# Designing a nanobody against Giardia Spb1

The site on the Giardia intestinalis rRNA methyltransferase Spb1 posed a problem of mixed chemistry. Its helices and loops set hydrophobic side chains among acidic and basic ones, so a binder had to cover the former without leaving buried charges unpaired. Nothing was measured: all structures and effects on binding were computed.

Target sequence: MDFEARNKMSLSAVEKHNATLSTIQERLKNVFPDAKLIKVIDNTPPQSIGKGAHVTLQINCSDFKGLTLIRRHRLVSAVVDDLVESNRIHAISYLLSDK

Starting nanobody, the first lead: QVQLQESGGGLVQAGGSLRLSCAASGTKFLPLAMGWYRQAPGKEREFVAAIKLMGTTNYADSVKGRFTISRDNAKNTVYLQMNSLKPEDTAVYYCAVEDGYSRSDGPDLYWGQGTQVTVSS

Here is the predicted structure of the unmutated complex.
Amino acid sequence: MDFEARNKMSLSAVEKHNATLSTIQERLKNVFPDAKLIKVIDNTPPQSIGKGAHVTLQINCSDFKGLTLIRRHRLVSAVVDDLVESNRIHAISYLLSDK
Amino acid sequence: QVQLQESGGGLVQAGGSLRLSCAASGTKFLPLAMGWYRQAPGKEREFVAAIKLMGTTNYADSVKGRFTISRDNAKNTVYLQMNSLKPEDTAVYYCAVEDGYSRSDGPDLYWGQGTQVTVSS
Repeated sequence: MDFEARNKMSLSAVEKHNATLSTIQERLKNVFPDAKLIKVIDNTPPQSIGKGAHVTLQINCSDFKGLTLIRRHRLVSAVVDDLVESNRIHAISYLLSDK
Repeated sequence: QVQLQESGGGLVQAGGSLRLSCAASGTKFLPLAMGWYRQAPGKEREFVAAIKLMGTTNYADSVKGRFTISRDNAKNTVYLQMNSLKPEDTAVYYCAVEDGYSRSDGPDLYWGQGTQVTVSS
């Protein structure tokens, strides 16, 4: 008999997590309407769902031409910084291209 | 080039209200933050209020509860509603805009020309 403890996520936690991902995607599409690619990659470990999302934000957009890497990060992070402050996002990585 | 057009300043009696507006043009992207600073004669420019792209607000302690900042992204405009005005609020009020789209050698903040607010006792 396996006594492995299972953390059972509430449906509310999964729904909030998925709503966070959808909110990020919608915001990025609105802010970067000419982007060739907008992808919100969910890196959240299953046991961490409900404790803030871990995401990689991948954006290919010509709006980045002429911007330093630090400025590209600031532009993208400004779209989601309220979600970071409210702990809906726990970790962000960036894959930003001007293509 | 980013341009800011401020309006709404003037002369008002203590306890009165004014609403400042600042319309931004020439931006390629919505400003990451918009806000207001003020400078009284002989004093350093001081922060008043700011609002971020997604709506988070910050206020100086001296204006909390009396001033309200808001933005209308469709009009690319920031507003400062100033209530319960005091003589110590007398200053030139400057609109400031953070344009995150600036190239490596451009300024991080753009400033308006300023609008005079005078509160008489």

Numbering is sequential along each chain and follows no antibody scheme.

## S102I

The entry for S102I was a predicted regression from the starting design. CDR3 Ser102 had only grazed target Leu67 and Arg71, and the mutant had no reliable pose, perhaps because isoleucine needed more room.

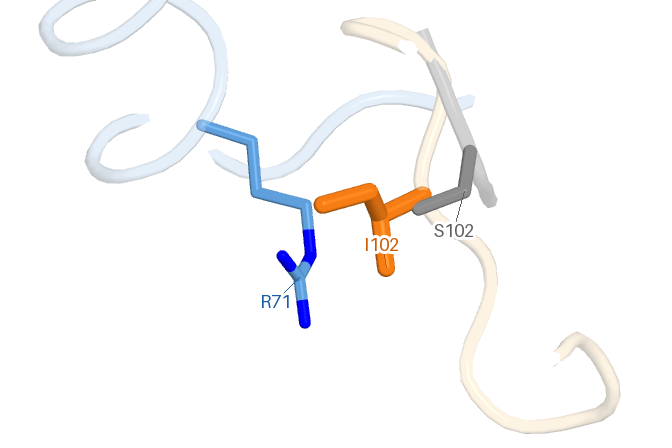
S102I near target Arg71, with the old side chain gray, the new one orange and target residues blue. Each close-up shows one of several predicted models, with close polar atoms joined by dashes; the text counts only contacts that most of the models share.

## E98Q + S102I

With E98Q + S102I in CDR3, predicted affinity fell. Glutamine removed the charge behind Glu98's salt bridge to target Arg74. No dependable pose emerged, but that was also true of S102I alone, so the cost of E98Q remained unknown.

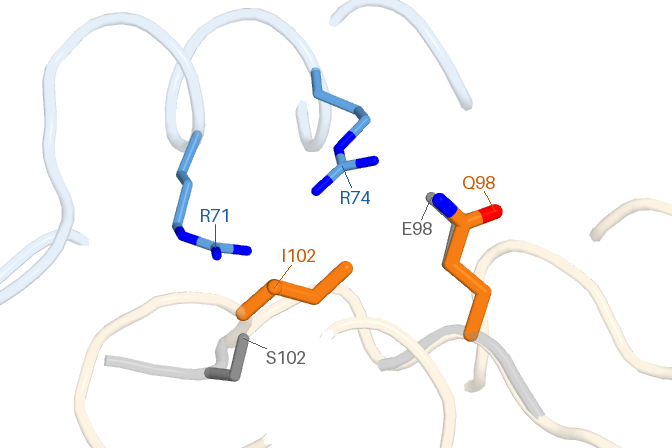
E98Q + S102I laid onto the earlier pose, with target Arg71 and Arg74.

## F29G + Y101R

F29G + Y101R was roughly neutral for predicted affinity and was not kept. CDR1 Phe29 had rested on target Phe32 and Leu75, whereas glycine made no lasting contact. In CDR3, Arg101 traded tyrosine's packing on target Leu67 for Leu75, a salt bridge to Asp63 and a hydrogen bond to the Val31 backbone. Binder Lys52 lost its bridge to target Glu85. Gains and losses may have cancelled.

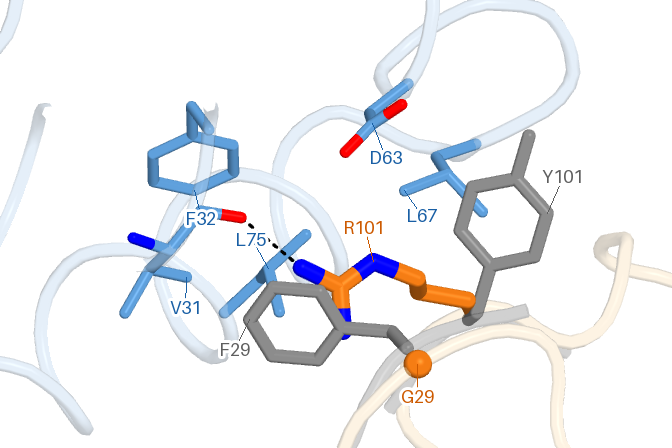
F29G + Y101R with target Val31, Phe32, Asp63, Leu67 and Leu75.

## S102W + G106A

S102W + G106A was a step back from the current lead in predicted binding. Both original CDR3 residues had brushed target Arg71. The mutant could not be placed confidently, and either added bulk or lost glycine flexibility could have been responsible.

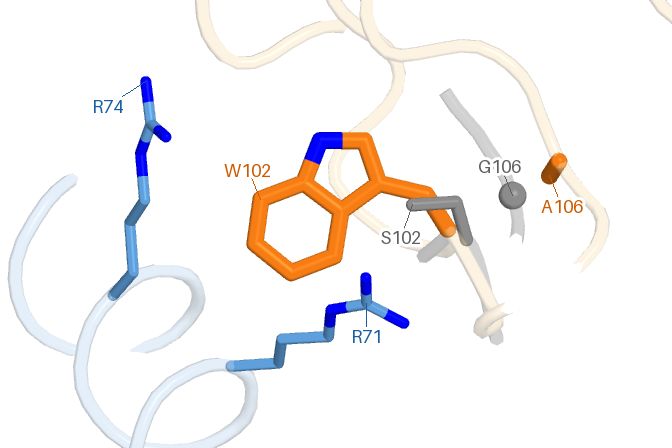
S102W + G106A with target Arg71 and Arg74.

## L32F

When L32F went into CDR1, predicted affinity dropped. Leu32 had lain against target Arg74 and Ala78. Phenylalanine gave no credible pose, suggesting that a rigid ring fitted poorly against this helix.

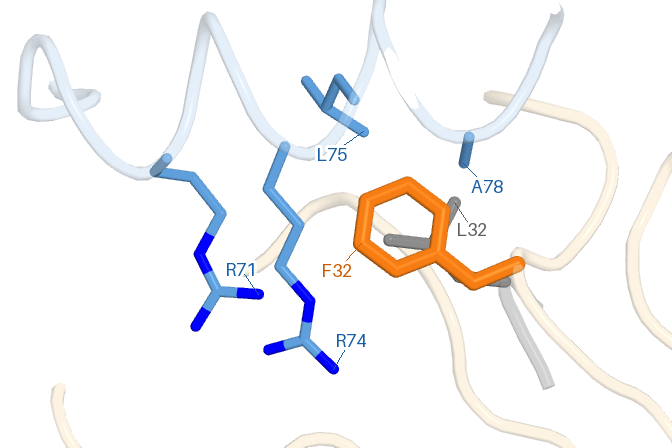
L32F with target Arg71, Arg74, Leu75 and Ala78.

## F29P + Y101L

F29P + Y101L reduced predicted affinity. It removed the aromatic rings that CDR1 had set against target Phe32 and Leu75, and CDR3 against Leu67, while proline also constrained the backbone. The pose was too uncertain to separate these effects.

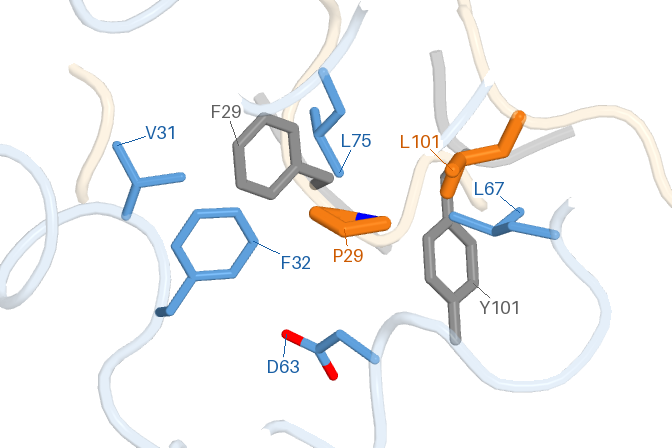
F29P + Y101L with target Val31, Phe32, Asp63, Leu67 and Leu75.

## L30I + T56S + Y101W

L30I + T56S + Y101W improved on the current lead in predicted binding and replaced it. Where Tyr101 had packed on target Leu67, tryptophan spread across Phe32, Asp63, Phe64, Leu67 and Leu75, as suits a broad ring on a largely hydrophobic patch.

In CDR1, Ile30 reached target Leu75, which Leu30 had not steadily touched, while binder Phe29 let go of it. In CDR2, Ser56 turned threonine's glancing contact with target Glu85 into a hydrogen bond. No replacement could be credited alone.

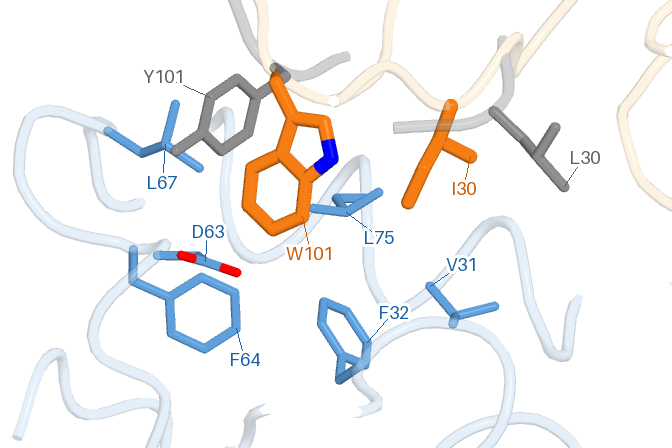
L30I and Y101W with target Val31, Phe32, Asp63, Phe64, Leu67 and Leu75.

## L32M + R103Y + D105E

With L32M + R103Y + D105E, predicted affinity fell sharply. CDR1 Leu32 had packed on target Arg74, Leu75 and Ala78. In CDR3, Arg103 had hydrogen-bonded to the target's Lys65 backbone, and Asp105 to its Thr68. All were disturbed together, and no trustworthy pose showed which mattered most.

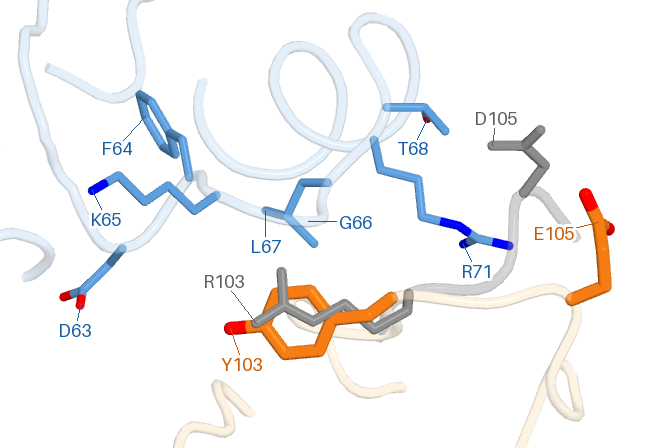
R103Y and D105E with target residues including Lys65, Gly66 and Thr68.

## S102A

S102A weakened predicted binding. Ser102 had made a backbone hydrogen bond to target Arg71, but alanine merely skimmed Leu67 and Arg71, and binder Arg103 left target Gly66. Since alanine retains the same backbone groups, the loop had probably shifted.

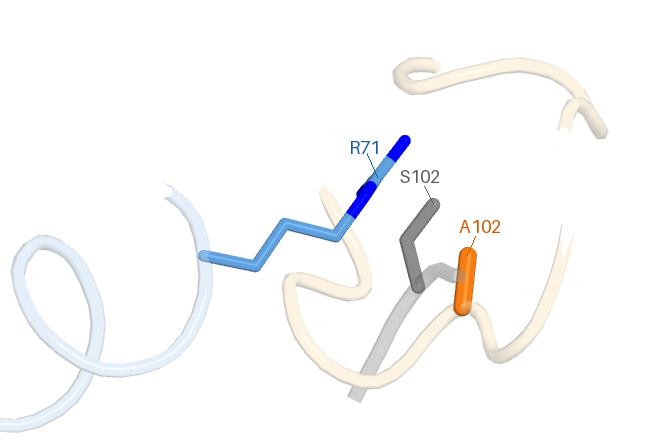
S102A with target Arg71.

## M54H + S102A

M54H + S102A was a predicted advance and became the current lead. CDR2 Met54 had packed on target Arg27, Val79 and Asp82. Histidine kept the packing on Arg27 and Asp82 and added hydrogen bonds to Arg27 and the Val79 backbone, plausibly because its ring can both donate and accept them.

Ala102 now packed on target Arg71 and retained the backbone bond, while binder Arg103, Gly106 and Asp108 also engaged that arginine. Because S102A alone had regressed, the comparison pointed to M54H as the decisive replacement.

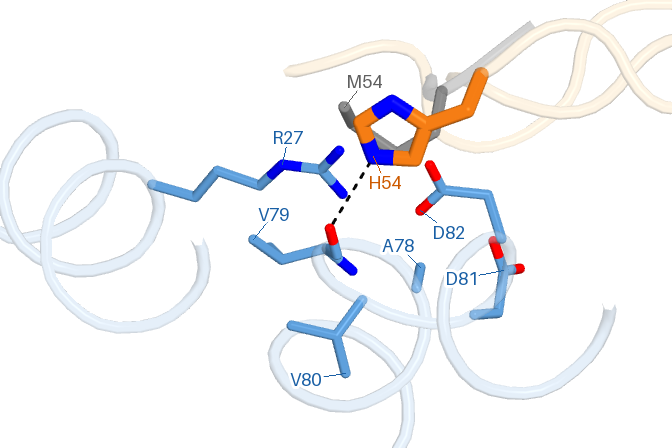
M54H with target residues including Arg27, Val79 and Asp82.

## W101Y + S104N

Putting W101Y + S104N into CDR3 lowered predicted affinity steeply. Tyrosine hydrogen-bonded to target Asp63 and still touched Leu75, but lacked tryptophan's packing on Phe32 and Leu67. Asn104 leaned on target Thr68 in place of serine's backbone bond to Gly66. Reduced hydrophobic cover and a displaced loop may both have contributed.

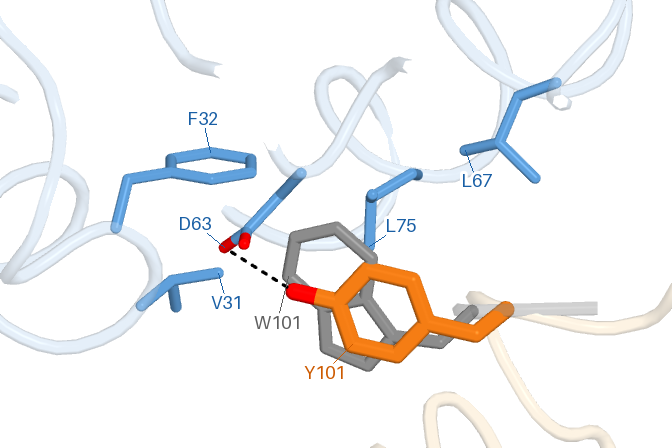
W101Y with target Val31, Phe32, Asp63, Leu67 and Leu75.

## L32I

L32I enhanced predicted affinity and was carried forward. Leucine had packed on target Arg74, Leu75 and Ala78, yet isoleucine touched only Ala78. Meanwhile target Arg71 changed CDR3 partners, leaving Arg103, Gly106 and Asp108 for a salt bridge with Glu98 and a bond to the Asp99 backbone. The gain may therefore have come from reseating the neighboring loop.

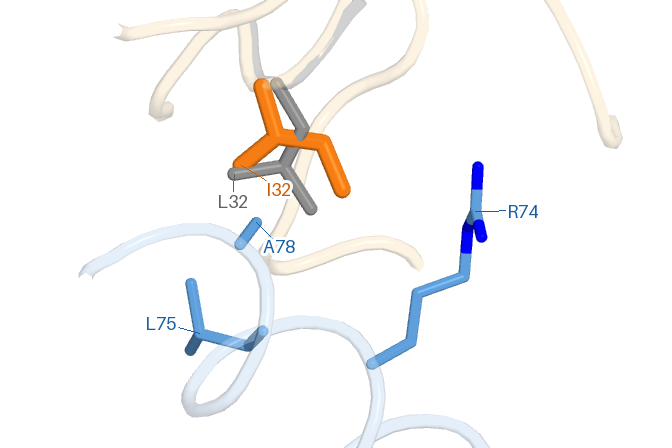
L32I with target Arg74, Leu75 and Ala78.

## K28Q + H54R

K28Q + H54R was a large predicted setback against the current lead. Glutamine in CDR1 lost Lys28's salt bridge to target Asp63. In CDR2, Arg54 preserved the packing but lost histidine's hydrogen bonds and brought positive charge close to target Arg27. Binder Ser56 also released target Glu85. Both replacements plausibly worsened the charge match.

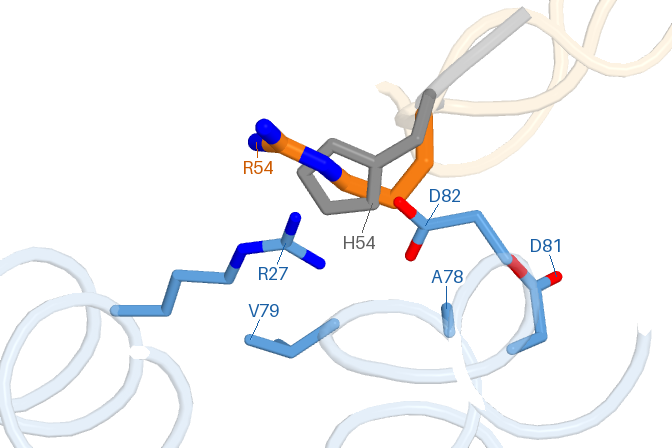
H54R with target residues including Arg27, Val79 and Asp82.

## K28Y + I32F + L53R

With K28Y + I32F + L53R, predicted affinity dropped greatly, and no reliable pose remained. The mutant removed the lysine paired with target Asp63 and revisited the phenylalanine that had fared poorly at binder position 32. It also put a charge at CDR2 position 53, where leucine had grazed the target's nonpolar Ala78 and Val79. Any of these could have hurt.

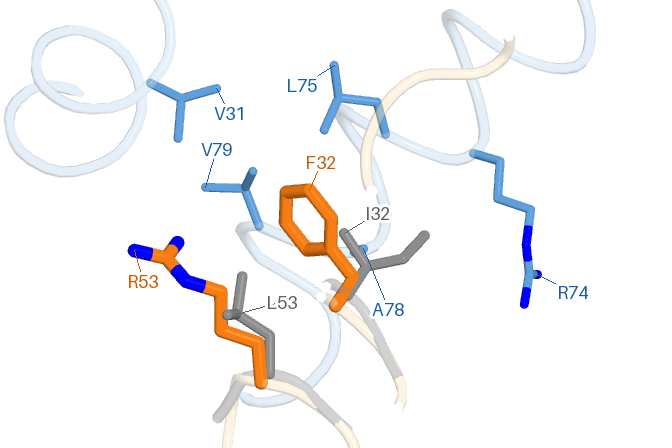
I32F and L53R laid onto the earlier pose, with target residues including Ala78 and Val79.

## I32V + A102S

I32V + A102S strongly reduced predicted affinity. Valine packed on target Ala78 as isoleucine had, and Ser102 made a backbone hydrogen bond to target Arg71, which alanine now only brushed. These contacts did not explain the loss.

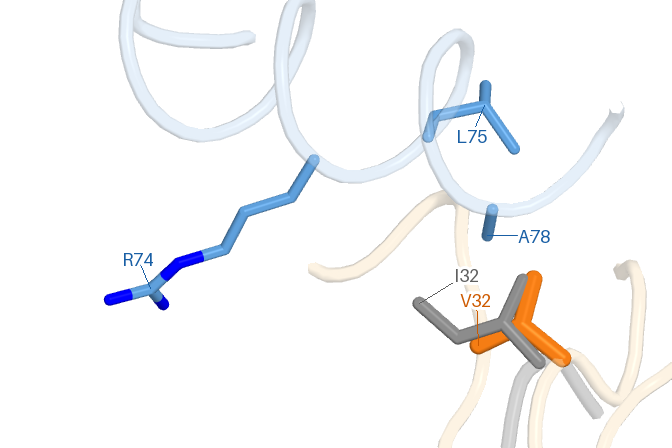
I32V with target Arg74, Leu75 and Ala78.

## K28R + P31R + W101F

K28R + P31R + W101F fell short of the current lead in predicted binding. In CDR1, Arg28 kept the salt bridge to target Asp63 without lysine's packing, and Arg31, like proline, found no steady partner. Phe101 covered target Phe32, Asp63 and Leu75 but missed Leu67. The binder's Ser56 and Glu98 also lost target Glu85 and Arg71, respectively, so the smaller ring was only one possible cause.

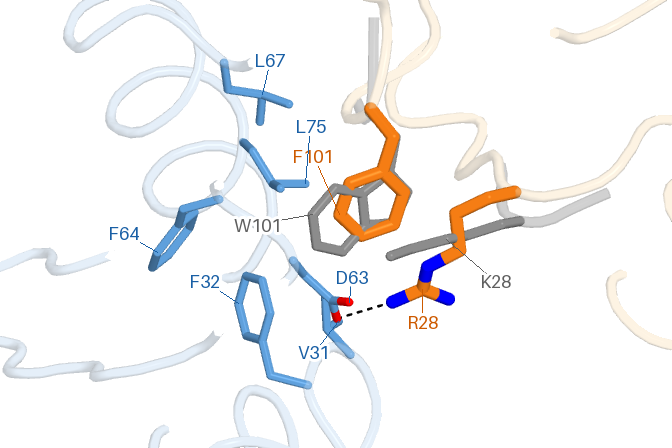
K28R and W101F with target residues including Phe32, Asp63, Leu67 and Leu75.

## The final design

The best design was the L32I mutant, which carried L30I + L32I + M54H + T56S + Y101W + S102A. Its predicted binding was far better than that of the start, with moderate confidence in the interface.

Final sequence: QVQLQESGGGLVQAGGSLRLSCAASGTKFIPIAMGWYRQAPGKEREFVAAIKLHGSTNYADSVKGRFTISRDNAKNTVYLQMNSLKPEDTAVYYCAVEDGWARSDGPDLYWGQGTQVTVSS

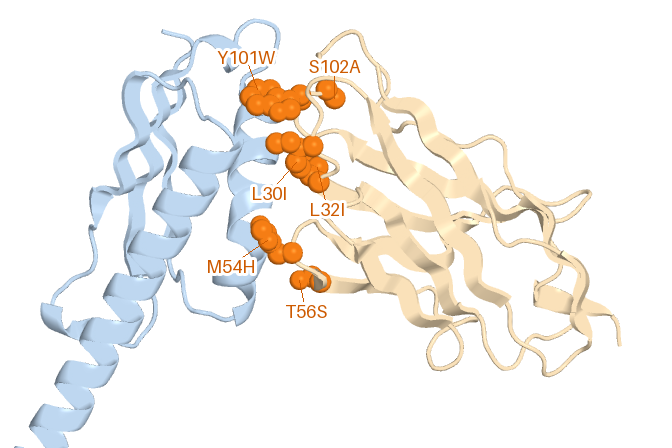
The final complex, target pale blue and binder pale orange, with side chains that differ from the start as orange spheres.

## What the target wants

The predictions favored a broad aromatic, tryptophan, at binder position 101 over target Phe32, Asp63, Leu67 and Leu75. They favored isoleucine at 32 against target Ala78, and histidine at 54, hydrogen-bonding to target Arg27 and the Val79 backbone. Binder Ile30, finally resting on target Val31, and Ser56, bonded to target Glu85, belonged to the best design but were never tested alone.

Complementary charges completed the modelled interface: binder Lys28 with target Asp63, Lys52 with Asp81 and Glu85, and Glu98 with Arg71 and Arg74. The binder's Asp99 backbone also held target Arg71.

The predictions argued against phenylalanine at 32 and bulk at 102, where even the choice between serine and alanine seemed to depend on context. Less directly, since other replacements came with them, they discouraged shrinking Trp101, removing the charge at 28 and placing a positive charge beside target Arg27.